This site asks a binder to cover exposed valines and leucines while also accommodating the glutamates, aspartate and arginine that lie among them. The target is a dinitrogenase iron-molybdenum cofactor biosynthesis domain-containing protein from the TACK group, possibly a single domain of it, and the binder is a nanobody. All structures and binding effects here are computed predictions, not measurements.

Target: MGVTVRVAIPTKVPGGLRGEVDEVFSRAPVFTIVDMNDDEPGKVTIIENAAASFSHGAGPVSVKILSDNHVELLLAPEIGVGTSTLLEELGIRYVKVEEGAKVSKLLRELK

Starting nanobody: QVQLQESGGGLVQAGGSLRLSCKASGITVSRSSMTWYRQAPGKERELVALIFVGGLRLTVDSVKGRFTISRDNVQNTVYLEMNNLKPEDTAVYYCNAKRHGETEQYWGQGTQVTVSS

Computed backbone of the complex, before any changes:
């Protein structure tokens, strides 16, 4: 079994490694999900964030989407206390990154 | 049955260095995600550095280039090497462990780091 860490990044469309971090975690159009093998990106999956269009409850639903996809690390801009509490309860680590950052650059800065 | 014991804290002048240790028992560090958090008086606990099962490491921007997380699988111990310490690094530092694939988290009792100007 490979030793991988699944990382999620809320991204502007179209997403992927060349995408940019979106302004708001729960309202991002997509999540770019990257399986990191040591410090190199492996499998990249782009999933639509169904919660982005919700009138309410986008935070909890977005967290559930990450949990259902077995995400271990979220790299996103500032999130609310309620959202960070849910992530912690589900064992998903959160590290703040700046909106507009390139996904590939962020991943290269992981060591 | 799981115990995490932090050590290595203390009083140091700004610009100095410390090495924190987190000795684990009842949990295998090489099969766990290990995280250092810190909490300054009156502030919320914040993540400082983490190391995943496969060795992927991350430090937050405020300590990037100054702090390094590592582990010794033989000693079942995780370290936080802290260089160029600043007064704003003053906090109680906590070790946290979570077995890969599980949600339960374990915490140490913390070790105090005080950086004087």
């Amino acid at each position: 079994m490979g030793v991988t860490v699944r990382v999620a990044i809320p991204t502007k469309v179209p997403g992927g490694l060349r995408g940019e971090v979106d302004e708001v975690f729960s309202r991002a159009p997509v999540f770019t999900i990257v399986d990191m093998n040591d410090d190199e990106p492996g499998k990249v999956t782009i999933i639509e964030n169904a919660a982005a269009s919700f009138s309410h409850g986008a935070g909890p639903v977005s967290v559930k989407i990450l949990s259902d996809n077995h995400v271990e690390l979220l790299l996103a801009p500032e999130i609310g206390v309620g959202t960070s509490t849910l992530l912690e309860e589900l064992g998903i680590r959160y590290v703040k990154v700046e909106e507009g950052a390139k996904v590939s650059k962020l991943l290269r800065e992981l060591k | 049955q799981v115990q995490l014991q932090e050590s290595g804290g203390g009083l140091v002048q700004a610009g100095g260095s410390l090495r924190l240790s987190c000795k684990a028992s009842g949990i295998t560090v090489s099969r766990s995600s290990m995280t250092w958090y810190r909490q300054a008086p009156g502030k919320e606990r914040e993540l400082v550095a983490l190391i995943f099962v496969g060795g992927l490491r991350l430090t937050v921007d405020s300590v990037k280039g100054r702090f390094t997380i590592s582990r010794d699988n033989v000693q079942n111990t995780v370290y936080l090497e802290m260089n160029n310490l600043k007064p704003e690094d003053t906090a109680v530092y906590y070790c946290n462990a979570k077995r890969h694939g599980e949600t339960e988290q374990y915490w140490g009792q913390g070790t105090q780091v005080t950086v004087s100007s």

Numbering is sequential, not by an antibody scheme. Each step makes substitutions in the working design, the best nanobody so far, and is compared with it.

## Step 1: F52H

F52 in CDR2 rests against target strand residues V5 and L73. With histidine, predicted binding is weaker. H52 keeps V5 but loses L73, despite new binder contacts elsewhere. The smaller, more polar ring probably covers this nonpolar patch less well.

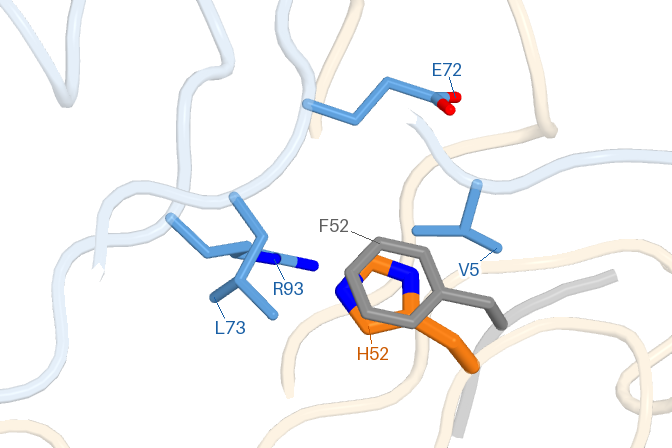
F52H beside target V5, E72, L73 and R93, with the old side chain gray, the new one orange and target residues blue. Here and below, any dashes link polar atoms that lie close in one sampled model; the text goes by what most predictions agree on, which may be fewer bonds.

## Step 2: K98S

K98 in CDR3 lies against target loop residue G91. Serine makes predicted affinity much lower, and no reliable bound arrangement emerges. It may be too short to replace the packing of lysine's hydrocarbon stem.

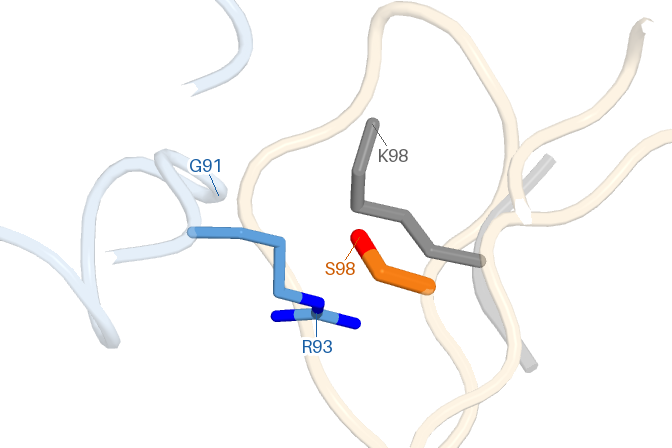
K98S near target G91 and R93.

## Step 3: T103Q

T103 in CDR3 grazes target helix residues E89 and L90. Glutamine is predicted to be harmless, with no clear gain, so T103 stays. Q103 only brushes target L90, suggesting a peripheral position.

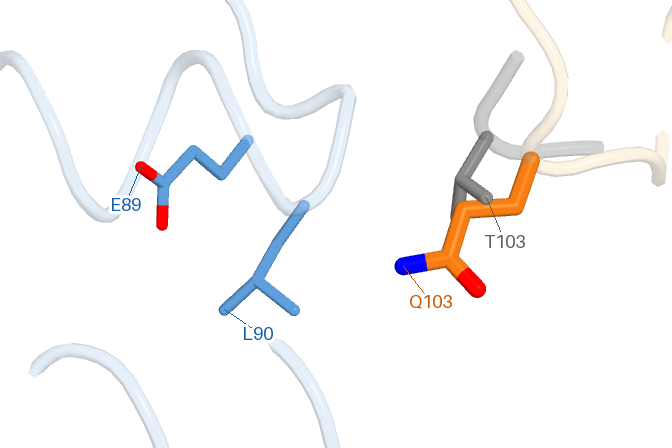
T103Q near target E89 and L90.

## Step 4: T35L, L56F, H100E

T35 in CDR1 and H100 in CDR3 hydrogen-bond to target R93 and E72, respectively, while L56 in CDR2 contacts target V5, M36, D39 and L110. The modelled interaction gets weaker. Both hydrogen bonds disappear, L35 merely leans on target R93, and F56 trades target D39 and L110 for D38 and L73. No single substitution can be blamed.

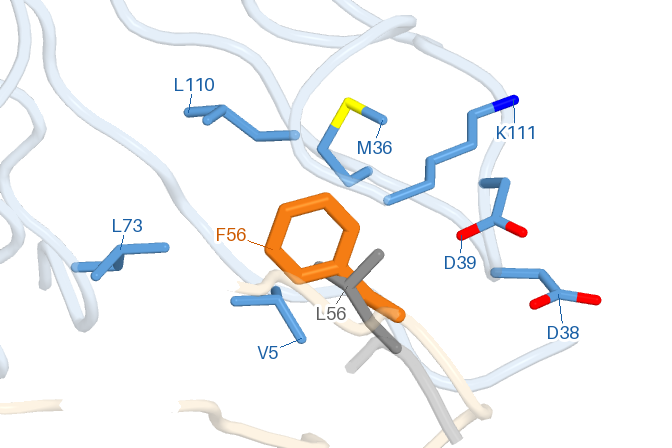
L56F among target V5, M36, D38, L73 and L110.

## Step 5: L56D

L56 sits among target V5, M36, D39 and L110. Aspartate is predicted to be very harmful, leaving the placement uncertain. Putting a carboxylate against nonpolar side chains, near the target's own aspartates, is probably costly.

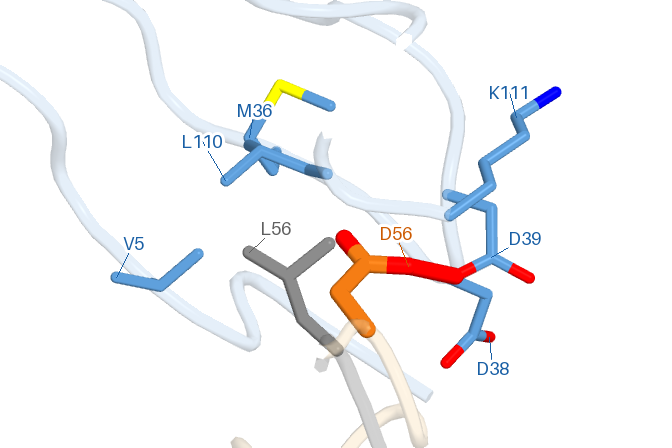
L56D among target V5, M36, D38, D39 and L110.

## Step 6: R57V

R57 in CDR2 forms a backbone-to-backbone hydrogen bond with target K111. Predicted affinity is essentially unchanged, and R57 is kept. Valine preserves the bond, which evidently needs no positive side chain.

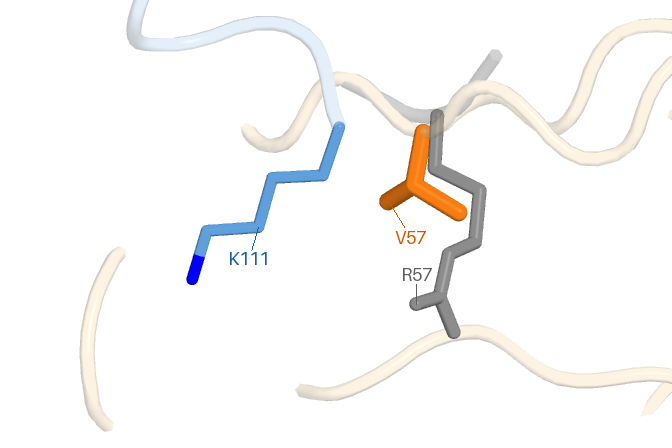
R57V beside target K111.

## Step 7: Q105D

Q105 in CDR3 hydrogen-bonds to target R93 and the backbone of target E88. Predicted binding is far weaker with aspartate, and the complex cannot be modelled convincingly. The shorter, charged side chain may be repelled by target E88.

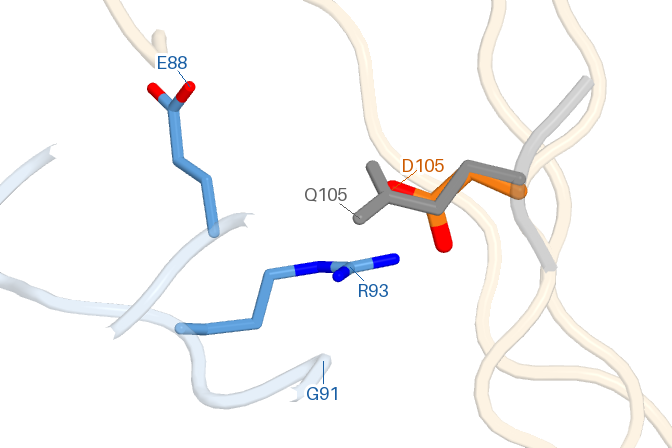
Q105D near target E88, G91 and R93.

## Step 8: G54L

G54 in CDR2 makes only glancing contact with target V3 and D38. With leucine, predicted affinity decreases sharply and no dependable binding mode appears. Leucine may be too bulky for the space available.

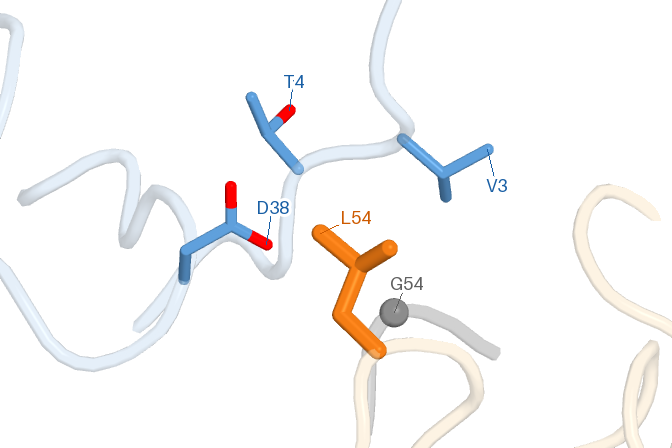
G54L near target V3, T4 and D38.

## Step 9: G54F, K98H, Q105E

G54 skims target V3 and D38, K98 meets target G91, and Q105 bonds to target E88 and R93. Together the substitutions make the modelled interaction much weaker, with no trustworthy placement. Bulk at 54, loss of lysine and an acid at 105 each echo an earlier loss, but their effects cannot be separated.

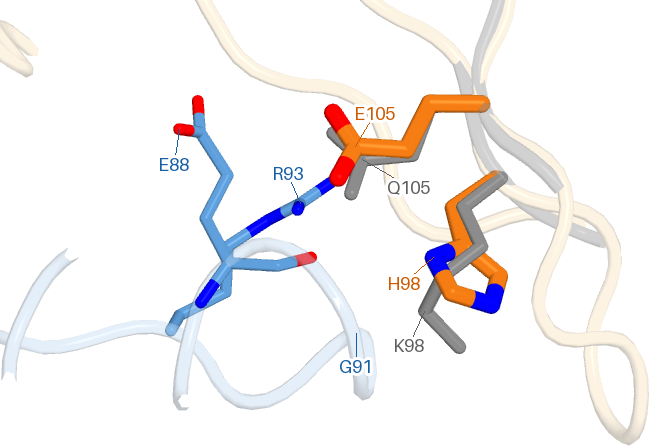
K98H and Q105E near target E88, G91 and R93, with the variant laid onto the earlier design's pose.

## Step 10: G54T

G54, with no side chain, only just reaches target V3 and D38. Predicted affinity increases with threonine, and G54T joins the working design. T54 nestles against target V3 and V5. Its compact, branched side chain apparently fills a space that leucine overfills.

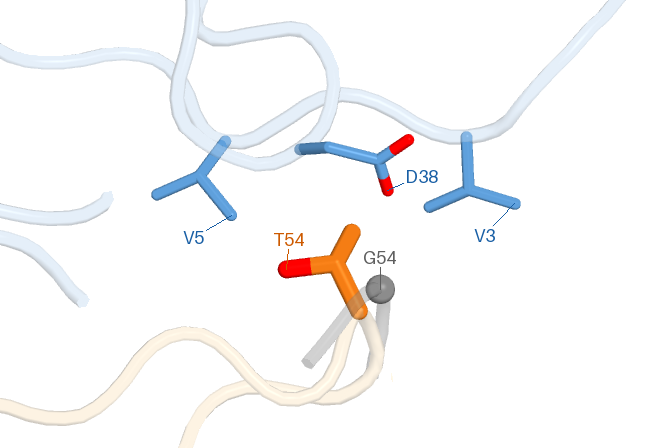
G54T near target V3, V5 and D38.

## Step 11: Q105L

Q105 now hydrogen-bonds only to the backbone of target E88. Leucine is predicted to be helpful and is carried forward. L105 lies against target E88, and binder S33 gains backbone and side-chain hydrogen bonds to target R93. Nonpolar packing on the helix may outweigh the lost bond; the S33 bonds also appeared in less favorable variants.

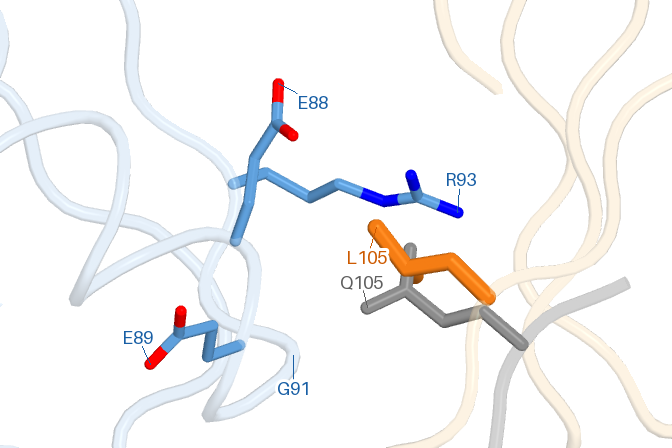
Q105L near target E88, E89, G91 and R93.

## Step 12: V53L, G55R, R57Y

In CDR2, V53 brushes target V3, G55 brushes target K111, and R57 holds the backbone bond to it. Predicted affinity is much lower. Yet L53 reaches target V3, V5 and M36, R55 forms a salt bridge with target D39, and Y57 keeps the bond. Binder T54 loses its contacts with target V3, T4 and V5, so the larger neighbors may displace it.

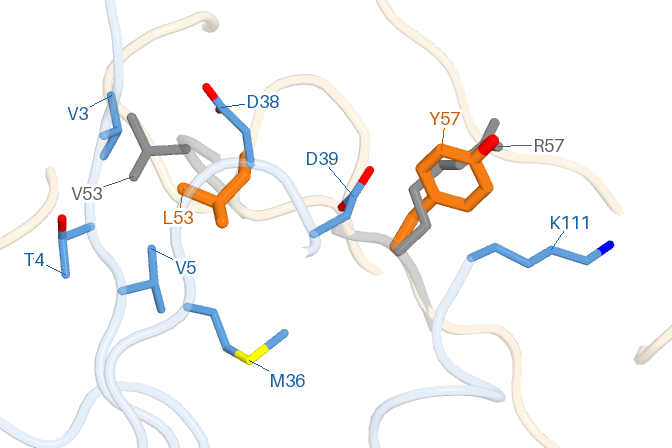
V53L and R57Y near target V3, V5, M36 and K111, with the old binder laid onto the new pose.

## Step 13: S33D, T103E, L105W

S33 in CDR1 hydrogen-bonds to target R93, while T103 and L105 contact target L90 and E88, respectively. The combination is predicted to be severely harmful, and its position on the target is unresolved. Added acids near target glutamates, or tryptophan's bulk, could be responsible.

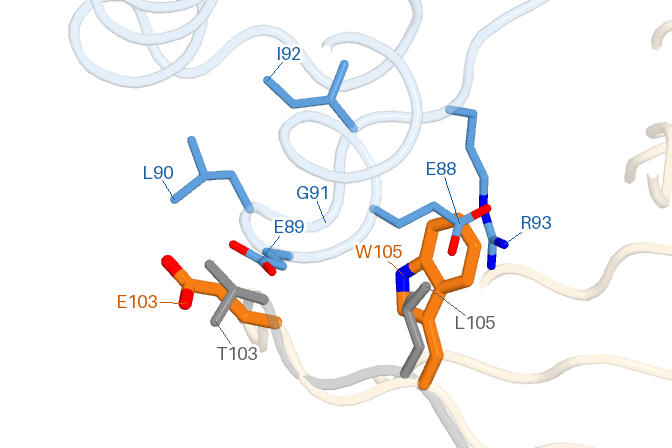
L105W and T103E near target E88, E89, L90 and R93.

## Step 14: R99P

R99 in CDR3 makes no lasting contact with the target. Predicted binding is weaker with proline. P99 also stays clear, but neighboring H100 loses its contact with target V3 and its hydrogen bond to target E72. Proline may act indirectly by reshaping the loop.

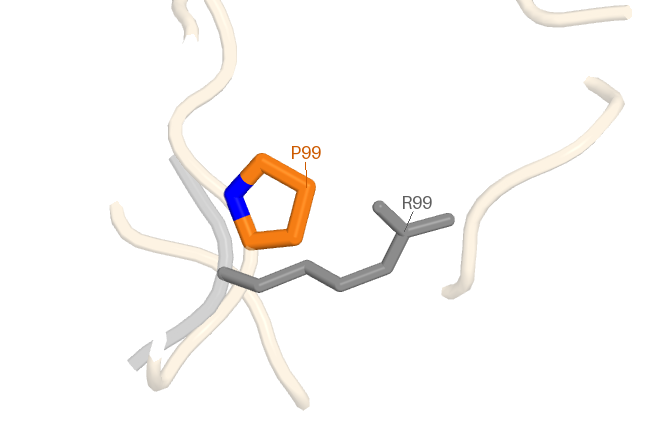
R99P, with no target residue close enough to draw.

## Step 15: R57T, L58I, L105Q

R57 bonds to the backbone of target K111, L58 in CDR2 contacts target V95, E109 and L110, and L105 meets target E88. The modelled interaction gets far weaker and yields no credible complex. Restoring Q105 undoes an earlier gain, but the shares of the CDR2 substitutions are unknown.

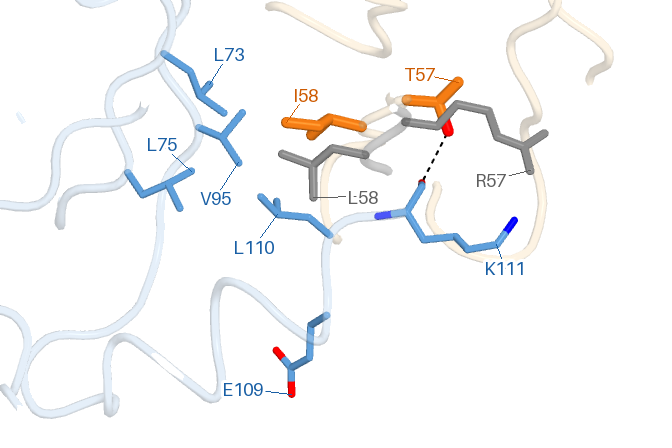
L58I and R57T near target V95, E109, L110 and K111.

## Step 16: R57A

R57 pairs through its backbone with target K111. With alanine, predicted affinity decreases. The bond disappears, A57 only grazes target L110 and K111, and binder L56 and L58 shed contacts. Since valine was tolerated earlier, a side chain larger than a methyl may help hold this backbone extended.

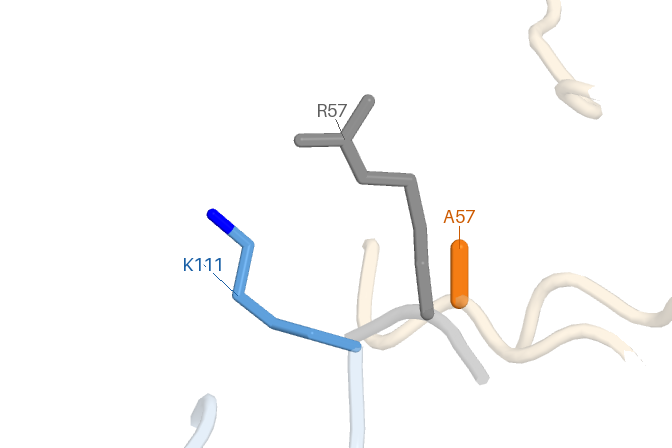
R57A beside target K111.

## Step 17: L50V, L58P, R99P

L50 in CDR2 lightly touches target L73, R93 and V95; L58 contacts target V95, E109 and L110; R99 has no stable partner. Predicted binding is stronger, and all three enter the working design. P58 sits on target L73 and L110, while V50 only skims target R93. Binder Y37, L47 and F52 gain contacts with target E88, R93 and E72, respectively, although binder K64 loses its salt bridge to target E109. R99P alone was unfavorable, so the gain probably involves the CDR2 substitutions, with neither isolated.

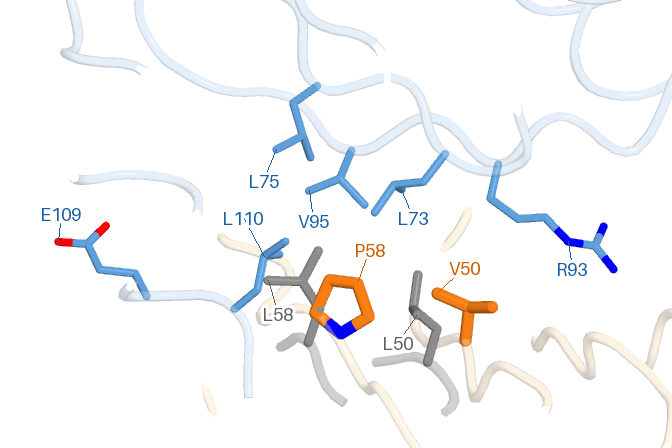
L58P and L50V near target L73, R93, V95 and L110.

## Step 18: S33D, P58L, L105T

S33 hydrogen-bonds to target R93, P58 covers target L73 and L110, and L105 now rests on target E89 and G91. Predicted affinity is far lower. The binder shifts, D33 approaches the like charge of target E72, and T105 makes only faint contact. L58 regains target V95 and E109, but binder Y37 and F52 lose contacts. Repulsion and lost packing may both contribute.

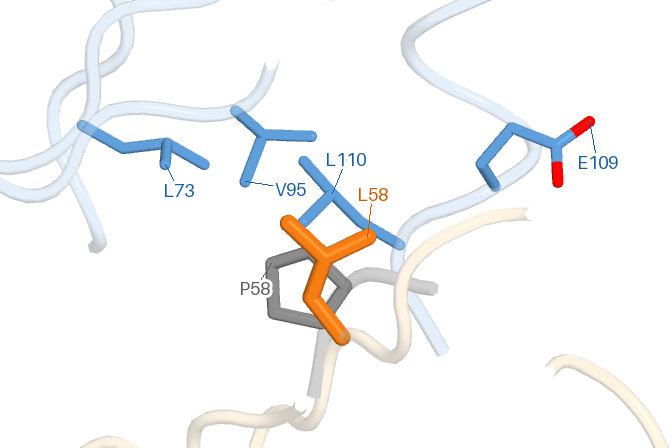
P58L near target L73, V95, E109 and L110.

## What the predictions favor

The best design comes from step 17 and carries L50V, G54T, L58P, R99P and Q105L. Its predicted binding is much stronger than the starting nanobody's, and its interface is modelled with confidence.

Final nanobody: QVQLQESGGGLVQAGGSLRLSCKASGITVSRSSMTWYRQAPGKERELVAVIFVTGLRPTVDSVKGRFTISRDNVQNTVYLEMNNLKPEDTAVYYCNAKPHGETELYWGQGTQVTVSS

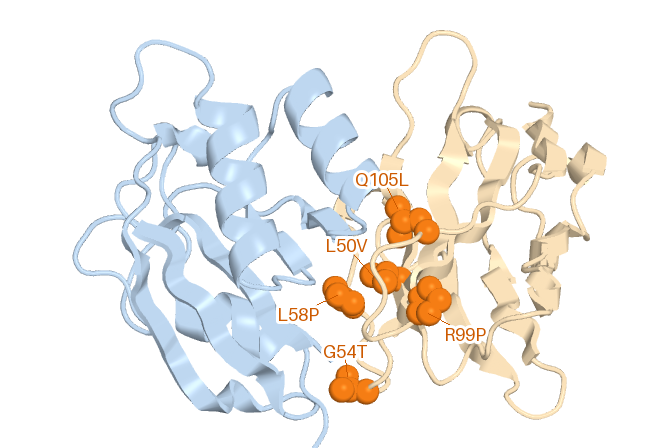
The final complex, with the target pale blue, the binder pale orange and side chains that differ from the start as orange spheres.

The predictions favor nonpolar coverage of target V3, V5, L73 and L110 by CDR2: phenylalanine at 52, compact threonine at 54 and leucine at 56. Proline at 58 fits too, though its gain was seen only in combination. Position 57 supports this stretch with arginine or valine, less well with alanine.

Target R93 is met by neutral hydrogen-bonding partners, binder S33, T35 and N96. At the target's E88 to G91 segment, the models prefer long K98 and nonpolar L105, supported by framework Y37, W107 and a salt bridge from R45.

The predictions argue against aspartate at binder positions 56 and 105, large side chains at 54, serine at 98 and histidine at 52. Acid at 33 is suspect, though never tested alone: a carboxylate near target R93 can also end up beside target E72.